# A helical minibinder for a Cryptosporidium Mog1p/PsbP-like protein

The starting design is a 63-residue minibinder that lays its first helix across the strands of a Mog1p/PsbP-like protein from Cryptosporidium. All structures and outcomes here are computed, and none were measured.

Target sequence: MEFKQVVLYGGAILLHIPKDFDDISKIRDVPDNQEVFVDNNSECSIIIELLDETNNNDNHPAEYYFNDISKCNGSEITEILVSDPLVNMSDNFSFSKCFGTQLLEKKYNGIQEKEELELHVLVIRILSKKTDIVISFNNPRKMNQVGEKTGYCRTKIEETLNKMLETLEIVDYNLFI

Starting binder: GSLSPENIHYDILEFPRMLSLIEDAYKESKDDEEFRRRLAEIMEEFGVPPSRLEAIFEFVKSR

Modelled complex:
Amino acid sequence: MEFKQVVLYGGAILLHIPKDFDDISKIRDVPDNQEVFVDNNSECSIIIELLDETNNNDNHPAEYYFNDISKCNGSEITEILVSDPLVNMSDNFSFSKCFGTQLLEKKYNGIQEKEELELHVLVIRILSKKTDIVISFNNPRKMNQVGEKTGYCRTKIEETLNKMLETLEIVDYNLFI
Amino acid sequence: GSLSPENIHYDILEFPRMLSLIEDAYKESKDDEEFRRRLAEIMEEFGVPPSRLEAIFEFVKSR
Repeated sequence: MEFKQVVLYGGAILLHIPKDFDDISKIRDVPDNQEVFVDNNSECSIIIELLDETNNNDNHPAEYYFNDISKCNGSEITEILVSDPLVNMSDNFSFSKCFGTQLLEKKYNGIQEKEELELHVLVIRILSKKTDIVISFNNPRKMNQVGEKTGYCRTKIEETLNKMLETLEIVDYNLFI
Repeated sequence: GSLSPENIHYDILEFPRMLSLIEDAYKESKDDEEFRRRLAEIMEEFGVPPSRLEAIFEFVKSR
């Protein structure tokens, strides 16, 4: 998979994302604390959020956000497959990962469909600013017309999140108040 | 605070499907006028305001 550098939050944060994921802010309003990218080749998306670290986060903040996203999605059946604890990268950064599945019920023009979502969450915790960078990789697992599951395999998503983590650069810490 | 009260997580899950349909319409259309008509139909299906048509049109052509 090829990667490109993107500029987030007015240039305050840099990181690499897959080349074929495009910023959708030109065609849909996105909250100021979020950056959203959509794949040209699939129904996958990446959401990056800046959120305040909460005192109720245990050693598994990615699981906390995974479950919170499950509520936002209205998931009928949620299953966590892997939840990793925080790992220190440096004196100022730590990270945590979680992935699992959510069963979503959607309506398209009055037609009810059930959709399996594989969700991967990467949390990058900025200790000095008590802020979490929460990265979500949405991987819808639908059957296409030829009977194949859509989206990316788990290994490819893990490689993508690791690339994003490794290439993260905070250029302007004043972004975090 | 956790997630924003705006439900971007749910809303964005439908957006790639819409874009895929729009890209197919772009490839199948003989000219820009046919594409605009088909784009408007897809946007209506997904509840996207008509005022967004030109922005989406240019976004798809630039990809």

On the binder's first helix, H9 hydrogen-bonds to target E49, while I12, L13 and F15 cover a largely hydrophobic surface including target I24, I27, V36, I47 and L117. The third helix rests on target I27. Binder R52 and R63 form salt bridges with target D29 and D22.

Each round mutates the running best and is compared with it. All mutations are in the binder.

## The terminal loops

What does S2L do near the N-terminus? The modelled interface stays about the same. Serine only grazes target L51 and Y64, and leucine finds no lasting partner, so the starting design remains the running best.

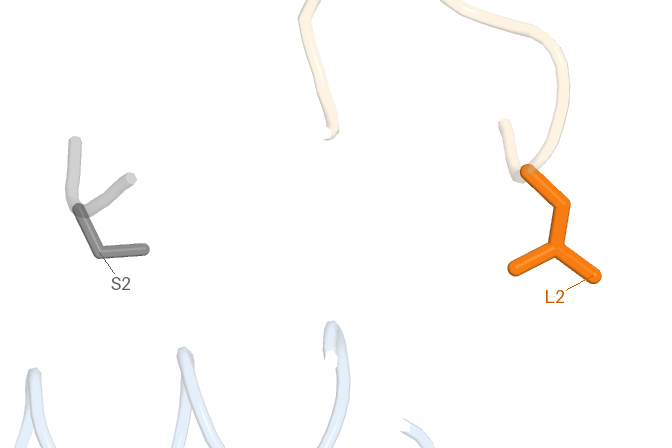
S2L, with no target residue near enough to draw; close-ups show old side chains in gray, new ones in orange and target residues in blue. Each close-up shows one of several predicted models, with close polar atoms joined by dashes; the text goes by what most predictions agree on, which may be fewer bonds.

How does R63Y fare at the C-terminus? The modelled interface deteriorates. Arginine pairs with target D22 and hydrogen-bonds to N40, whereas the tyrosine variant cannot be placed with confidence. Losing a positive charge beside that aspartate is a plausible cause.

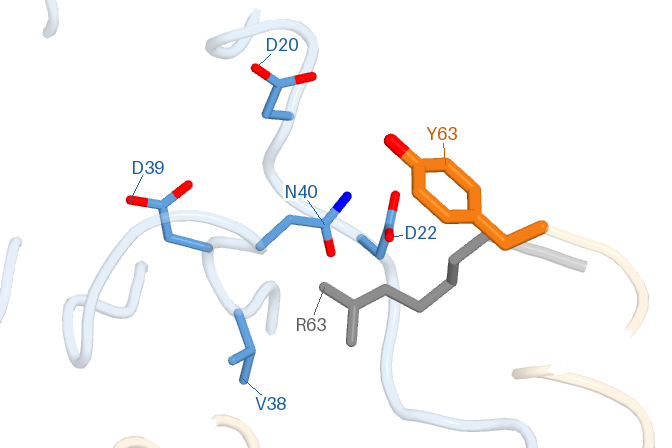
R63Y overlaid on the earlier pose, near target D22, V38 and N40.

What follows from E6L, in the opening loop? There is little change in the modelled interface, and the mutation is not kept. Glutamate lies against target P31. Leucine could suit a proline ring, but its placement is too uncertain to say whether they meet.

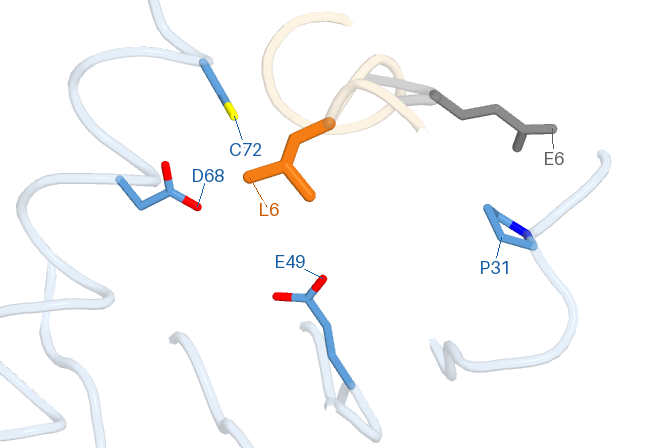
E6L overlaid on the earlier pose, with target P31, E49, D68 and C72.

## Around the helices and chain ends

What happens with E14K+E45D+F46R? Together they make the modelled interface deteriorate. Originally, E14 on the first helix touches target K106, while on the second E45 brushes target N109 and F46 rests on Y108. The variant has no reliable pose. Added positive charge near the target's lysines may be unfavorable, though no mutation is tested alone.

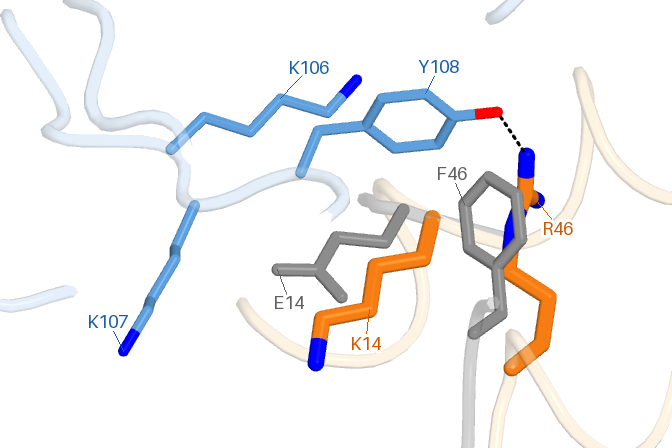
E14K and F46R beside target K106, K107 and Y108.

What about G1R, at the tip of the chain? The modelled interface holds level. Glycine skims target D52, and arginine merely skims L51, Y64 and D68 instead. No salt bridge forms, and the mutation is dropped.

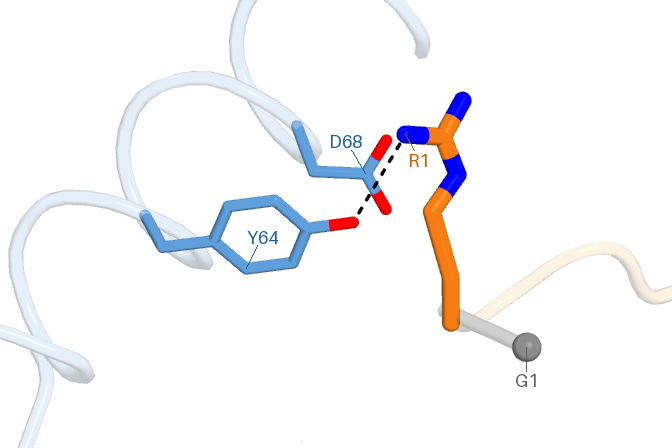
G1R near target Y64 and D68.

How does L19R+F59E+R63M turn out? The modelled interface deteriorates, and the starting design stays. L19 on the first helix lightly touches target I27 and V38, F59 on the third covers D22 and I27, and R63 pairs with D22. The new pose is uncertain. Putting charges by hydrophobic I27 while removing the aspartate's partner could all contribute.

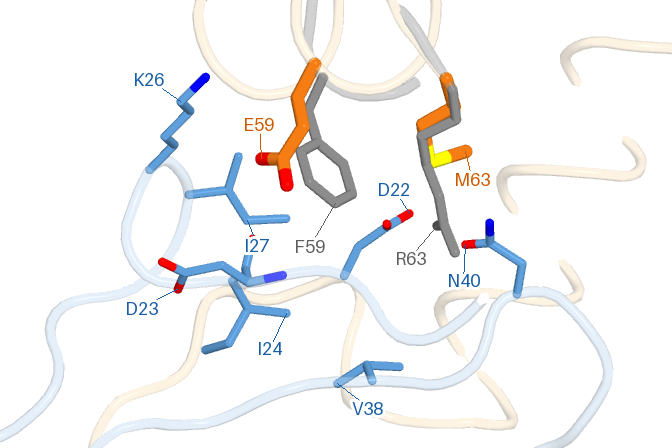
R63M and F59E overlaid on the earlier pose, near target D22, I24, I27 and N40.

## The far end of the first helix

What comes of L21I? The modelled interface improves, giving a new running best. Neither side chain holds a contact with the target, although binder Y10 now leans on target K106. Any effect is presumably indirect, as local contacts do not explain it.

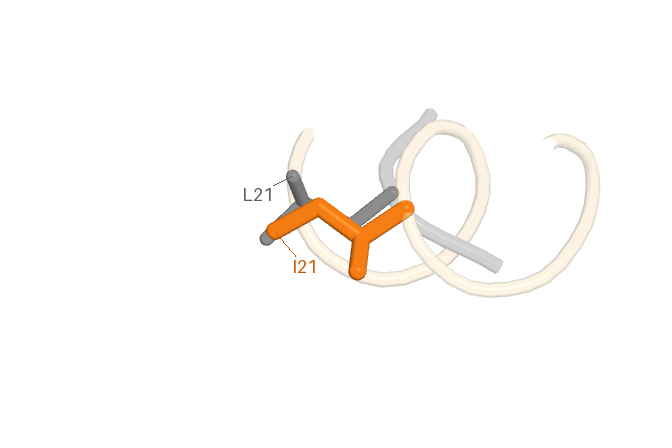
L21I, with no target residue within drawing range.

And S20L, next door? With this mutation the modelled interface improves, and it is carried forward. Serine has no regular partner, while leucine reaches S42 in a target loop. The extra surface, along with leucine's preference for helices, may outweigh the accompanying loss of binder L3's contacts with target D68 and I69.

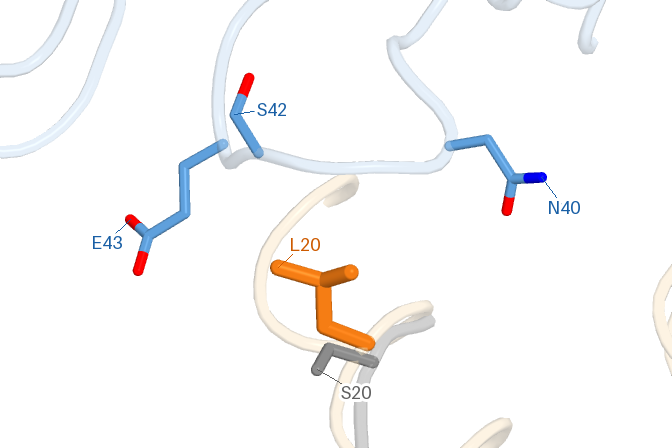
S20L beside target N40, S42 and E43.

What does S2L+E23T bring? The modelled interface improves, so both join the running best. Position 2 stays off the target, and threonine gives up glutamate's faint touch on target N40. Elsewhere, binder L13 gains a backbone hydrogen bond to target K106, binder L19 settles on V38, and binder E14 loses its salt bridge to K106. S2L alone was neutral earlier, which hints at E23T, but the background has since changed.

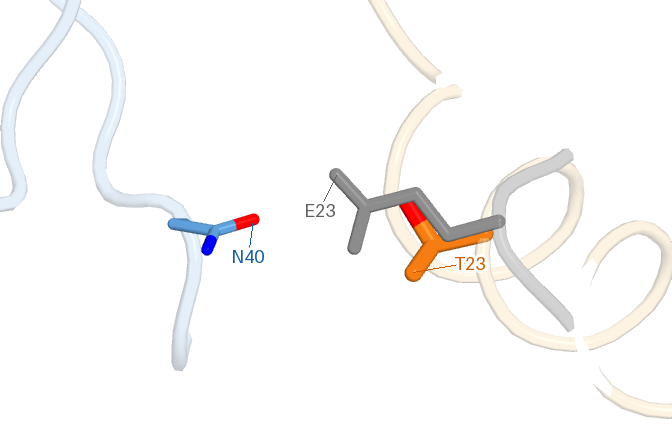
E23T near target N40.

## The charged flanks

Where does E14R+L53F lead? The modelled interface deteriorates sharply. E14 by now only brushes target K106 and K107, and arginine lies on Y108 instead. Position 53, in the third helix, stays clear of the target either way, and binder I8 loses target P31. Positive charge near the lysines or crowding within the binder might be responsible, but this round cannot separate them.

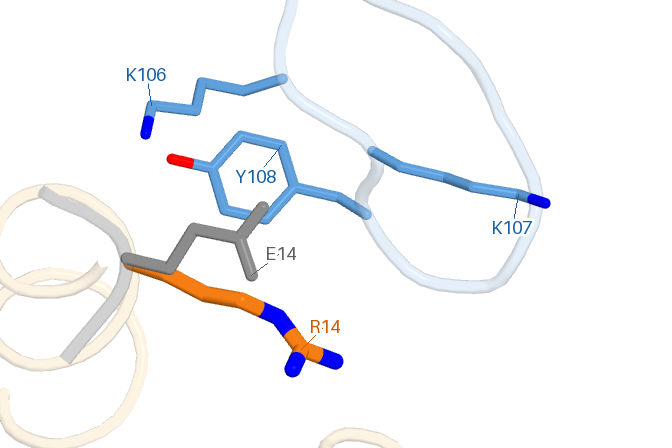
E14R with target K106, K107 and Y108.

How does R52H+R63K compare? A large deterioration of the modelled interface follows, and both are discarded. Histidine keeps target I27 but loses R28 and the salt bridge to D29. Lysine retains D22 and N40, yet lacks arginine's hydrogen bonds to the backbone of target V38 and D39. Binder L19 also leaves V38. Arginine's reach and branched hydrogen-bonding tip may matter at either site.

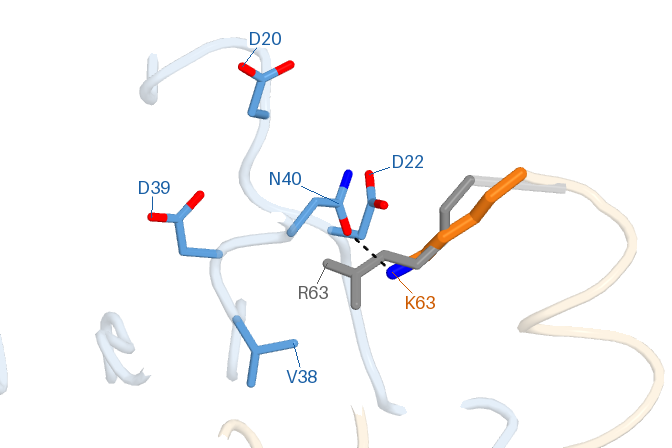
R63K among target D22, V38, D39 and N40.

## The center of the first helix

What is the effect of H9Q? The modelled interface comes out much the same, and the running best stands. Histidine sits against target I47, E49 and I69, hydrogen-bonding to E49. In a shifted pose, glutamine touches target N73 and bonds to the E105 backbone. Binder I8 loses its partners while I12 and L13 gain others, in what looks like an even trade.

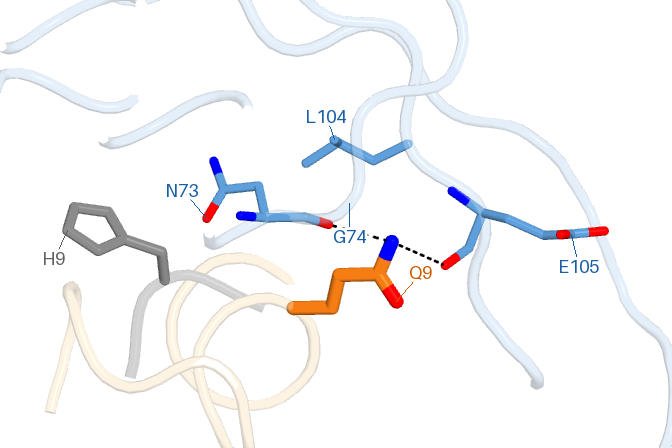
H9Q near target N73, L104 and E105, with the old binder overlaid on the new pose.

What results from D11A+F15W+P16R? Here the modelled interface deteriorates greatly. Each new residue keeps its predecessor's partners: target R28, faintly, at position 11; I24, I27 and R28 at 15; and V38 and E43 at 16. However, binder R17 loses its salt bridge with target E43, and L13 its backbone bond to K106. The bulkier side chains may fit poorly, though none can be singled out.

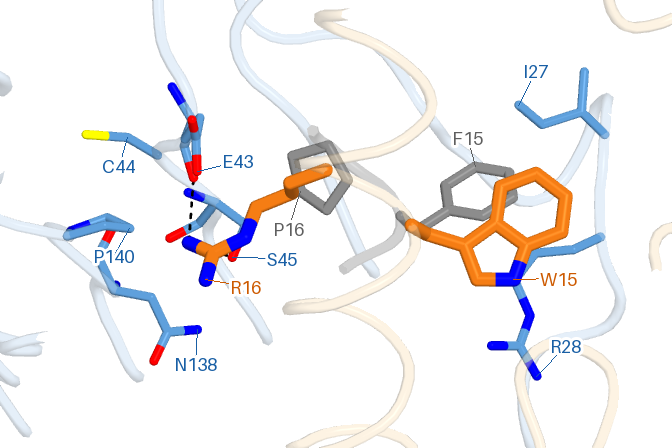
P16R and F15W with target I27, R28, E43 and N138.

How does P5D+H9Y+P16A play out? The modelled interface improves, and all three enter the running best. Tyrosine preserves histidine's hydrogen bond to target E49 and its contacts with I47 and I69, and also reaches C72. Alanine keeps target V38 and E43, while aspartate gives up proline's contact with P31. Binder Y10 and I12 gain contacts, though R63 loses its hydrogen bond to target N40. A fuller fit at 9 and removal of a mid-helix proline are both plausible explanations, but neither is isolated.

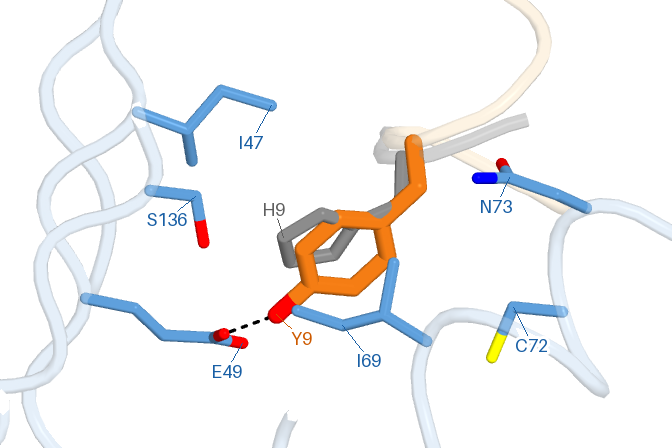
H9Y among target I47, E49, I69 and C72.

## The N-terminal loop

What does D5E change? The modelled interface is essentially unaltered, so aspartate stays. It has no stable target contact, whereas the longer glutamate reaches target D29 and P31. Repulsion from D29 may cancel the added contact.

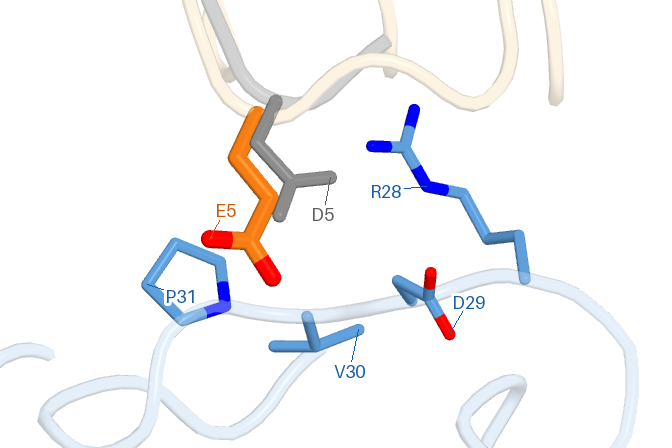
D5E beside target D29 and P31.

And L2Q? It leaves the modelled interface about where it was and is not adopted. Unlike leucine, glutamine touches target L51, and binder L3 meets target D68. These peripheral contacts seem to count for little.

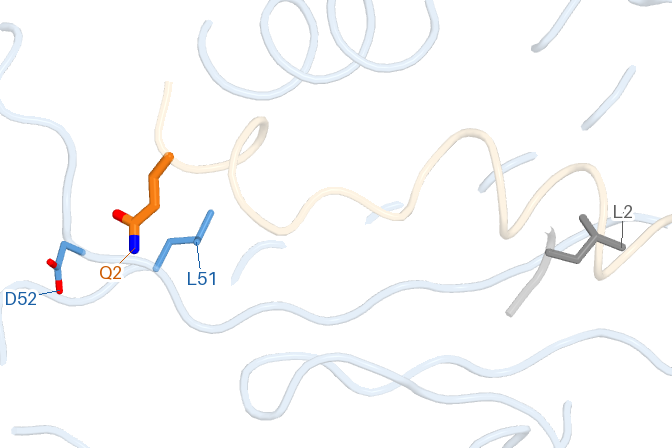
L2Q near target L51 and D52, with the old binder overlaid on the new pose.

## What the target wants

The overall best carries S2L+P5D+H9Y+P16A+S20L+L21I+E23T. Its modelled interface is confidently predicted and greatly improved over the start.

Final binder: GLLSDENIYYDILEFARMLLIITDAYKESKDDEEFRRRLAEIMEEFGVPPSRLEAIFEFVKSR

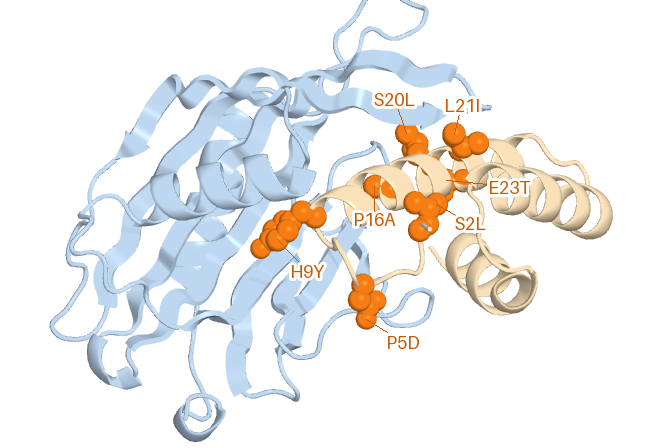
The final complex, with the target in pale blue, the binder in pale orange and side chains that differ from the start as orange spheres.

The predictions favor a largely hydrophobic face on the binder's first helix. Y9 offers a ring to target I47, I69 and C72 and a hydrogen bond to E49. Y10 meets target N73 and K106, while I12 and L13 cover target V36, I47 and L117. Binder F15, L19, I56 and F59 surround target I27. Small A16 fits by target V38 and E43, and L20 extends the contact to the S42 loop. Of these choices, only L20 improves the model in a mutation made alone.

Around that face, the predictions favor arginines opposite the target's acids: binder R17 with E43 and E115, R52 with D29, and R63 with D22. They disfavor tyrosine at 63. More tentatively, since the mutations came in groups, they argue against other replacements of R52 and R63, positive charge at 14, extra bulk at 15 and 16, and charges at 19 and 59. Single mutations in the N-terminal loop make little predicted difference.